Scientist: The surface this nanobody covers on limonene-1,2-epoxide hydrolase is a largely hydrophobic patch of helices, with neighbouring strands and loops. Residues are numbered sequentially along each chain, without an antibody scheme.

Target: MSSAPSPAATVDAFIAAICADDLERALTMVSDDVVYDNVPVGAVEGPDGIRQVLGGFLAPATGIDWVVHRQVAEGGTVMNERTDRFEMGGTWHELPVMGVFEVADGRITLWRDYFDMAPLQALLGGG

Starting binder: QVQLQESGGGLVQAGGSLRLSCAASGNIPSINGVGWYRQAPGKEREFVAAIMGLDLTAYADSVKGRFTISRDNAKNTVYLQMNSLKPEDTAVYYCASDRREYWGQGTQVTVSS

Colleague: All the structures and outcomes here are computed, and no affinity is measured. Each variant is compared with the incumbent, the best design so far.

Scientist: How do Gly33→Asn, Ile51→Pro, Tyr59→Gly and Arg99→Asn together affect the favourability of binding?

Colleague: It is predicted to fall sharply, with no reliable pose. Binder Gly33 and Ile51 only graze the target, but Tyr59 hydrogen-bonds backbone to backbone with target Leu124, and Arg99 forms a salt bridge with target Asp21. No single substitution can be blamed.

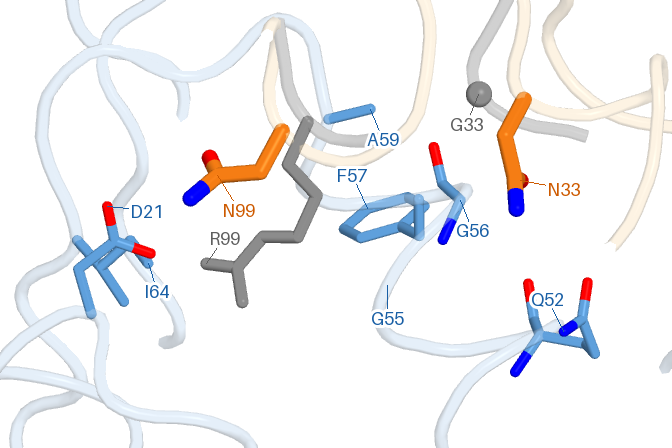
Arg99→Asn and Gly33→Asn overlaid on the earlier pose near target Asp21, Gly56 and Ala59, with old side chains gray, new ones orange and target residues blue. Only one of the repeated predictions is pictured each time, with dashes for its possible hydrogen bonds; only those that persist from model to model count as bonds in the text.

Scientist: Hypothetically, would Gly53→Ser make binding worse or better?

Colleague: Better, by prediction, so this becomes the incumbent. Glycine makes no steady contact, while serine hydrogen-bonds to the backbone of target Val53 and Phe57 and rests against Val53 and Gly56. A small hydroxyl side chain seems to suit this exposed backbone, although binder Met52 loses its backbone hydrogen bond with Phe57.

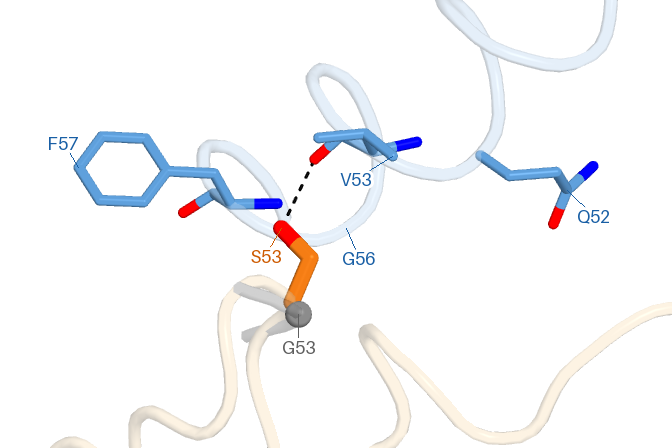
Gly53→Ser beside target Val53, Gly56 and Phe57.

Scientist: Tell me whether the variant with Ser53→Phe, Leu56→Ala, Ala58→Val and Arg99→Tyr gains or loses affinity.

Colleague: It loses much of its predicted affinity and has no dependable pose. The serine hydroxyl and arginine charge both go, and alanine shortens a leucine that touches target Phe57, Leu120, Gln121 and Leu124. Any of the substitutions could contribute.

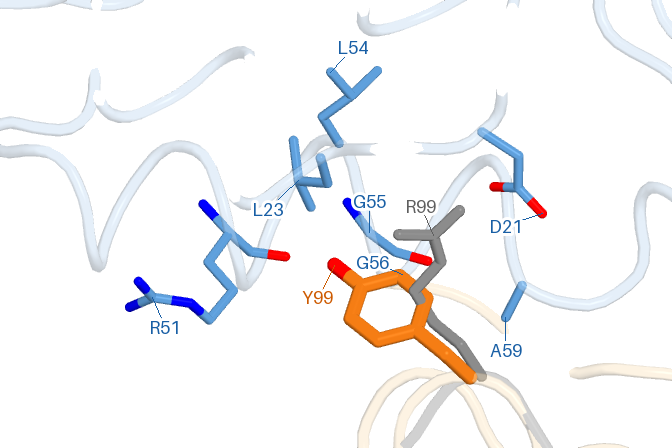
Arg99→Tyr overlaid on the earlier pose near target Asp21 and Ala59.

Scientist: Does Tyr59→Phe leave affinity intact?

Colleague: No, predicted affinity drops steeply, and the pose becomes uncertain. Binder Tyr59 lies against target Gly125, and phenylalanine removes only its hydroxyl. That contact doesn't explain so large a loss.

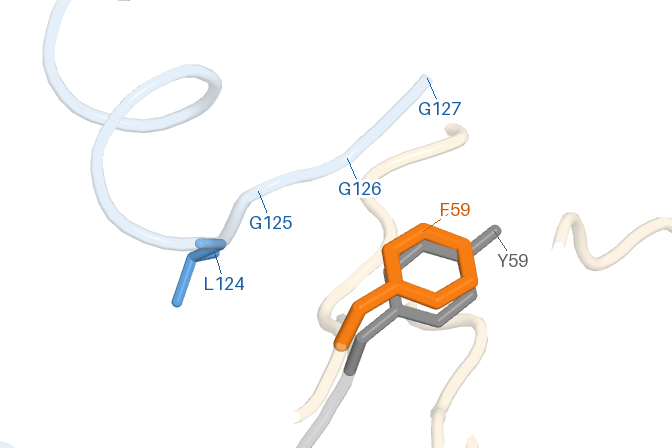
Tyr59→Phe near target Leu124, Gly125 and Gly126.

Scientist: What does Leu56→Tyr do to the favourability of binding?

Colleague: It goes far down in the prediction, leaving no trustworthy pose. Binder Leu56 nestles among target Phe57, Leu120, Gln121 and Leu124. A larger ring with a polar tip probably fits this mostly hydrophobic niche poorly.

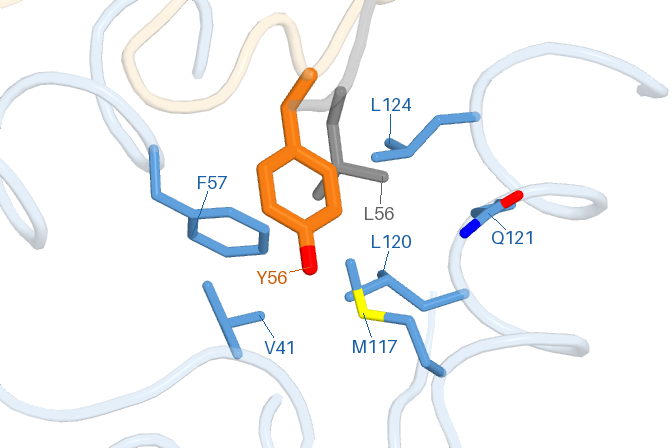
Leu56→Tyr overlaid on the earlier pose among target Phe57, Leu120, Gln121 and Leu124.

Scientist: Would Arg99→Gln make the binder worse or better?

Colleague: Worse, as modelled. Glutamine still touches target Ala59 but loses the salt bridge to Asp21, which suggests the positive charge matters. Binder Phe47 also loses contact with target Met88.

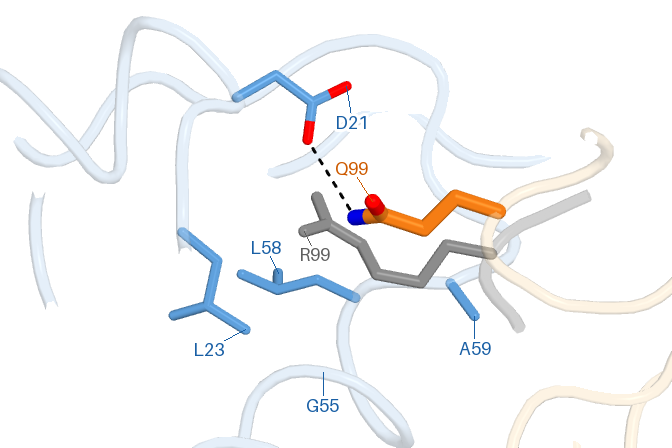
Arg99→Gln near target Asp21 and Ala59.

Scientist: Does the Leu56→Ile variant gain or lose affinity?

Colleague: It is predicted to lose heavily, with no settled pose. Isoleucine matches leucine in size and hydrophobicity but branches nearer the backbone. The niche by target Phe57 and Leu124 therefore seems sensitive to shape.

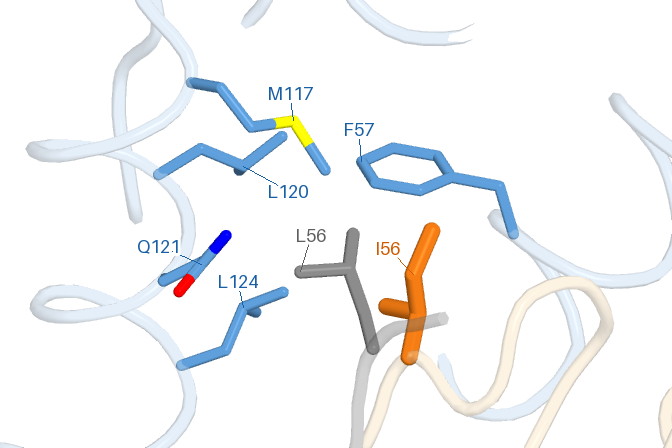
Leu56→Ile overlaid on the earlier pose among target Phe57, Leu120 and Leu124.

Scientist: Is affinity preserved with Arg100→Val?

Colleague: No, computed affinity drops. Arginine hydrogen-bonds to the backbone of target Ala61, whereas valine only brushes Ala59 and Thr62. It apparently gives up that bond without gaining useful packing.

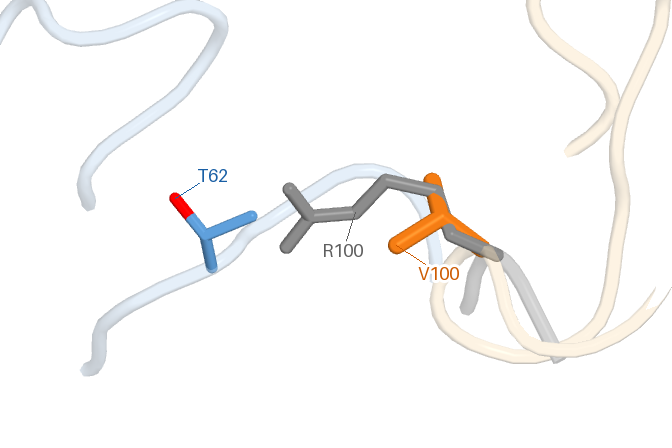
Arg100→Val near target Thr62, with the old binder overlaid on the new pose.

Scientist: How does binding respond to Met52→Thr, Ser53→Glu, Tyr59→Asp and Arg99→Tyr together?

Colleague: It is predicted to become far less favourable, with no credible pose. Threonine shortens the methionine that touches target Phe57, Pro60 and Leu124, acidic side chains replace two neutral contact residues, and the salt bridge is no longer possible. Their effects can't be separated.

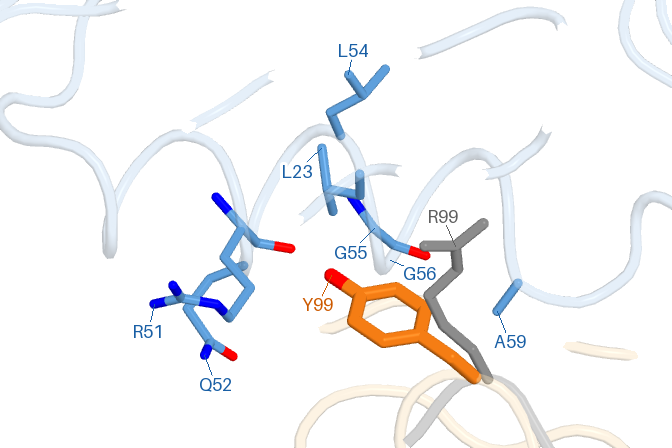
Arg99→Tyr overlaid on the earlier pose near target Gly55 and Ala59.

Scientist: Would combining Met52→Ile, Ser53→Tyr, Leu54→Tyr and Arg99→Leu make binding worse or better?

Colleague: Much worse in the prediction, and the pose is unreliable. Rings might crowd the target helix at binder position 53, or target Val41 and Val53 at position 54. Leucine also can't pair with target Asp21, so the cause stays open.

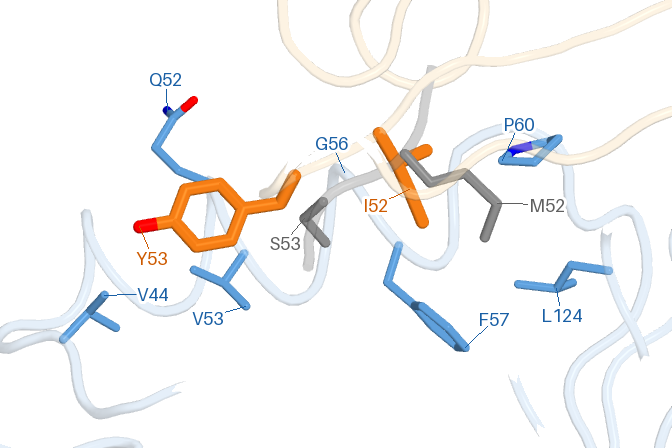
Ser53→Tyr and Met52→Ile overlaid on the earlier pose near target Val53, Phe57 and Pro60.

Scientist: Tell me whether affinity is gained or lost with Ala50→Phe, Ser53→Ala, Leu56→Phe and Ala58→Lys.

Colleague: A large loss is predicted, with no convincing pose. Binder Ala50 and Ala58 sit against target Pro60 and Leu124 respectively, perhaps leaving little room for bulk. The serine hydroxyl and leucine's shape go too, so no substitution is singled out.

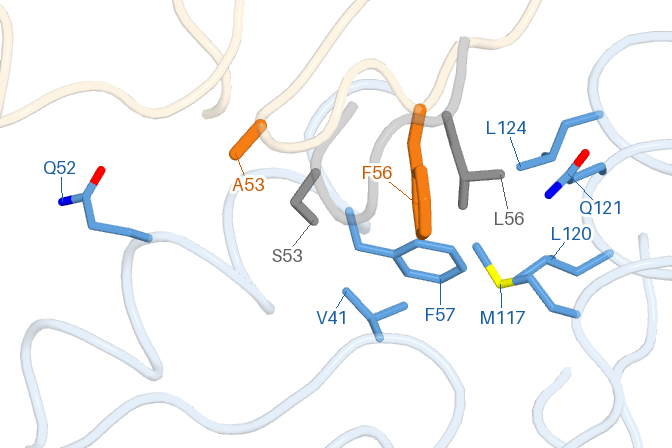
Leu56→Phe and Ser53→Ala overlaid on the earlier pose near target Gln52, Phe57 and Leu124.

Scientist: Does Met52→Val leave affinity intact?

Colleague: No, predicted affinity falls a long way, and no firm pose emerges. Methionine spans target Phe57, Pro60 and Leu124. Valine is also hydrophobic, but probably too short to cover them.

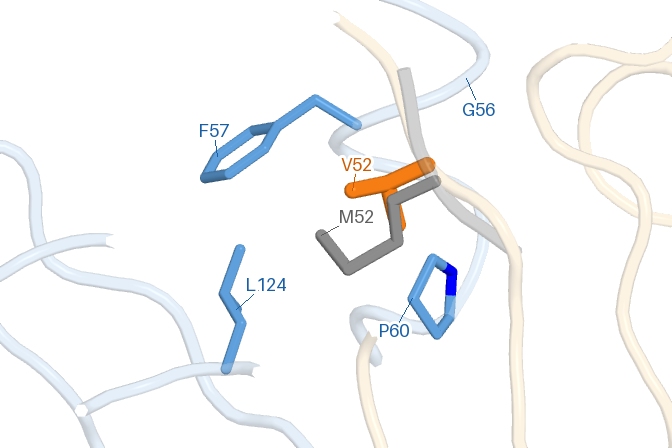
Met52→Val near target Phe57, Pro60 and Leu124.

Scientist: How is the favourability of binding affected by Leu54→Met?

Colleague: It goes up in the prediction, and this variant becomes the incumbent. Leucine touches target Val41 and Val53, while methionine keeps both and adds Asn38 and Phe57. Its longer, flexible chain seems to fill the space more fully.

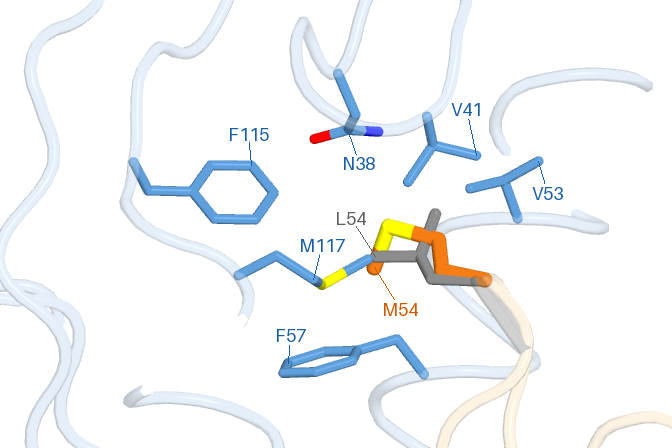
Leu54→Met among target Asn38, Val41, Val53 and Phe57.

Scientist: Would Arg99→Asp make this binder worse or better?

Colleague: Far worse, by prediction, with no dependable pose. A negative charge replaces the salt-bridge partner of target Asp21. Repulsion or shorter reach may explain why it fares worse than glutamine does.

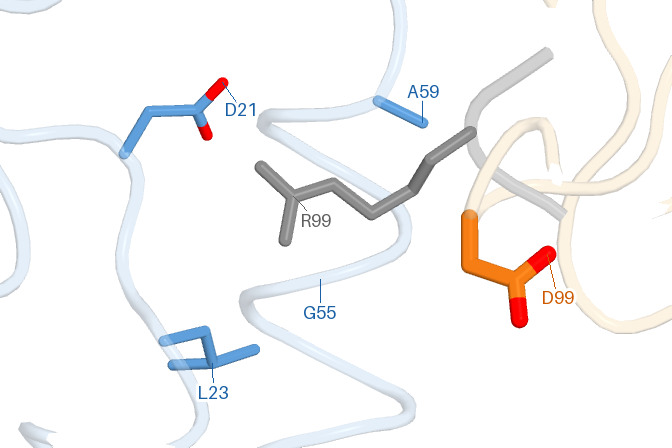
Arg99→Asp near target Asp21 and Ala59.

Scientist: Does the variant with Pro29→Ser, Ser53→Thr, Arg100→His and Glu101→Lys gain or lose affinity?

Colleague: It gains predicted affinity and becomes the incumbent. Threonine keeps serine's hydrogen bonds to the backbone of target Val53 and Phe57, though a backbone bond with Gly56 goes. Histidine trades arginine's bond to target Ala61 for contact with Pro60. Binder positions 29 and 101 make no steady contact before or after.

Elsewhere, binder Met54 exchanges target Val53 for Met117, and binder Arg99 gains contact with target Leu58 and a backbone bond with Ala59. Binder Tyr59 loses its contacts with target Leu124 and Gly125. The credit belongs to the set as a whole.

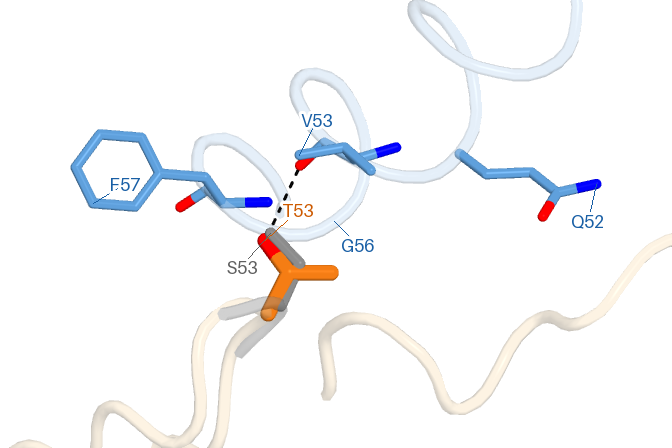
Ser53→Thr beside target Val53, Gly56 and Phe57.

Scientist: Is affinity maintained with Met52→Asp?

Colleague: No, it is predicted to drop sharply, with no reliable pose. Methionine now lies against target Phe57, Pro60 and Met88. Aspartate is short, like valine, and would probably also bury a charge among nonpolar groups.

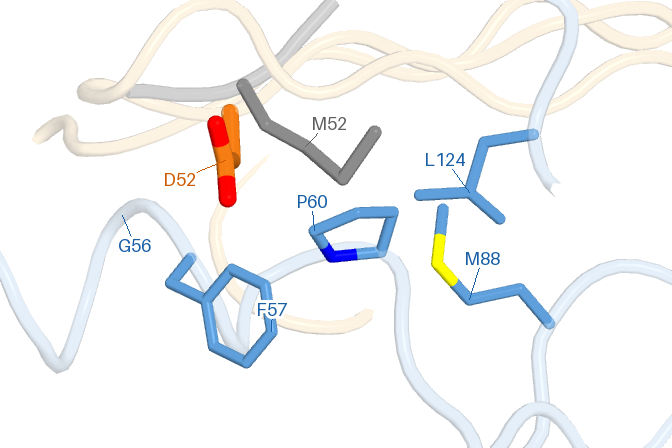
Met52→Asp near target Phe57, Pro60 and Met88.

Scientist: What happens to the favourability of binding with Asp98→Tyr?

Colleague: It falls steeply in the prediction. Aspartate only skims target Ala59, while tyrosine presses against Gly55 and the pose shifts. Binder Phe47, Ala58 and Arg99 lose contact with target Met88, Leu124 and Leu58, respectively. The new contact seems to cost more than it brings.

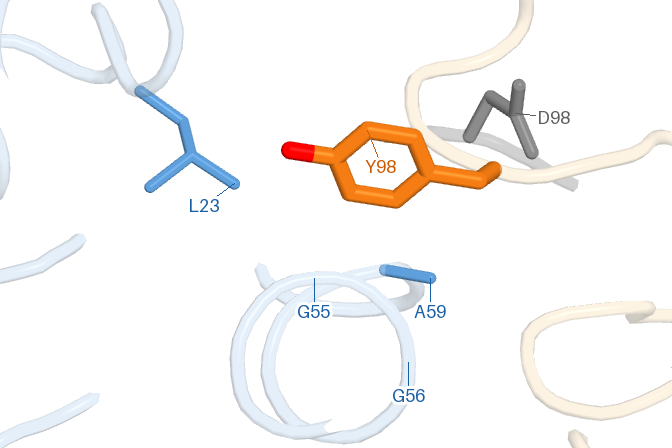
Asp98→Tyr near target Gly55 and Ala59.

Scientist: Which design is best overall?

Colleague: The one carrying Pro29→Ser, Gly53→Thr, Leu54→Met, Arg100→His and Glu101→Lys. It is predicted to bind far better than the start, with a confidently modelled interface.

Final binder: QVQLQESGGGLVQAGGSLRLSCAASGNISSINGVGWYRQAPGKEREFVAAIMTMDLTAYADSVKGRFTISRDNAKNTVYLQMNSLKPEDTAVYYCASDRHKYWGQGTQVTVSS

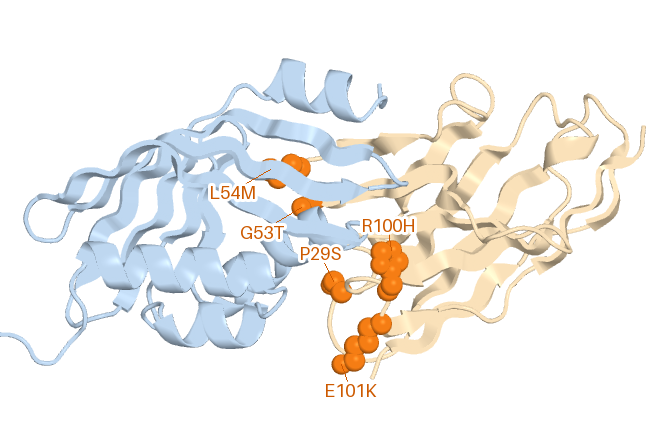
The final complex, with the target pale blue, the binder pale orange and side chains that differ from the start as orange spheres.

Scientist: So what does this target want from a binder?

Colleague: The predictions favour a closely fitted hydrophobic CDR2 loop around target Phe57. That means long, flexible methionines at binder positions 52 and 54, and leucine at 56 against target Leu120 and Leu124. Position 53 suits serine or threonine, which can hydrogen-bond to the target helix backbone.

In CDR3, they favour arginine at 99 to pair with target Asp21. Position 100 does well with arginine, or with histidine in the final combination. Binder Phe47, Ala50 and Ala58 complete the packing, and Tyr59 is worth keeping although the reason is unclear.

They disfavour short side chains at 52, isoleucine or tyrosine at 56, a bulky ring at 98, loss of the positive charge at 99, and valine at 100.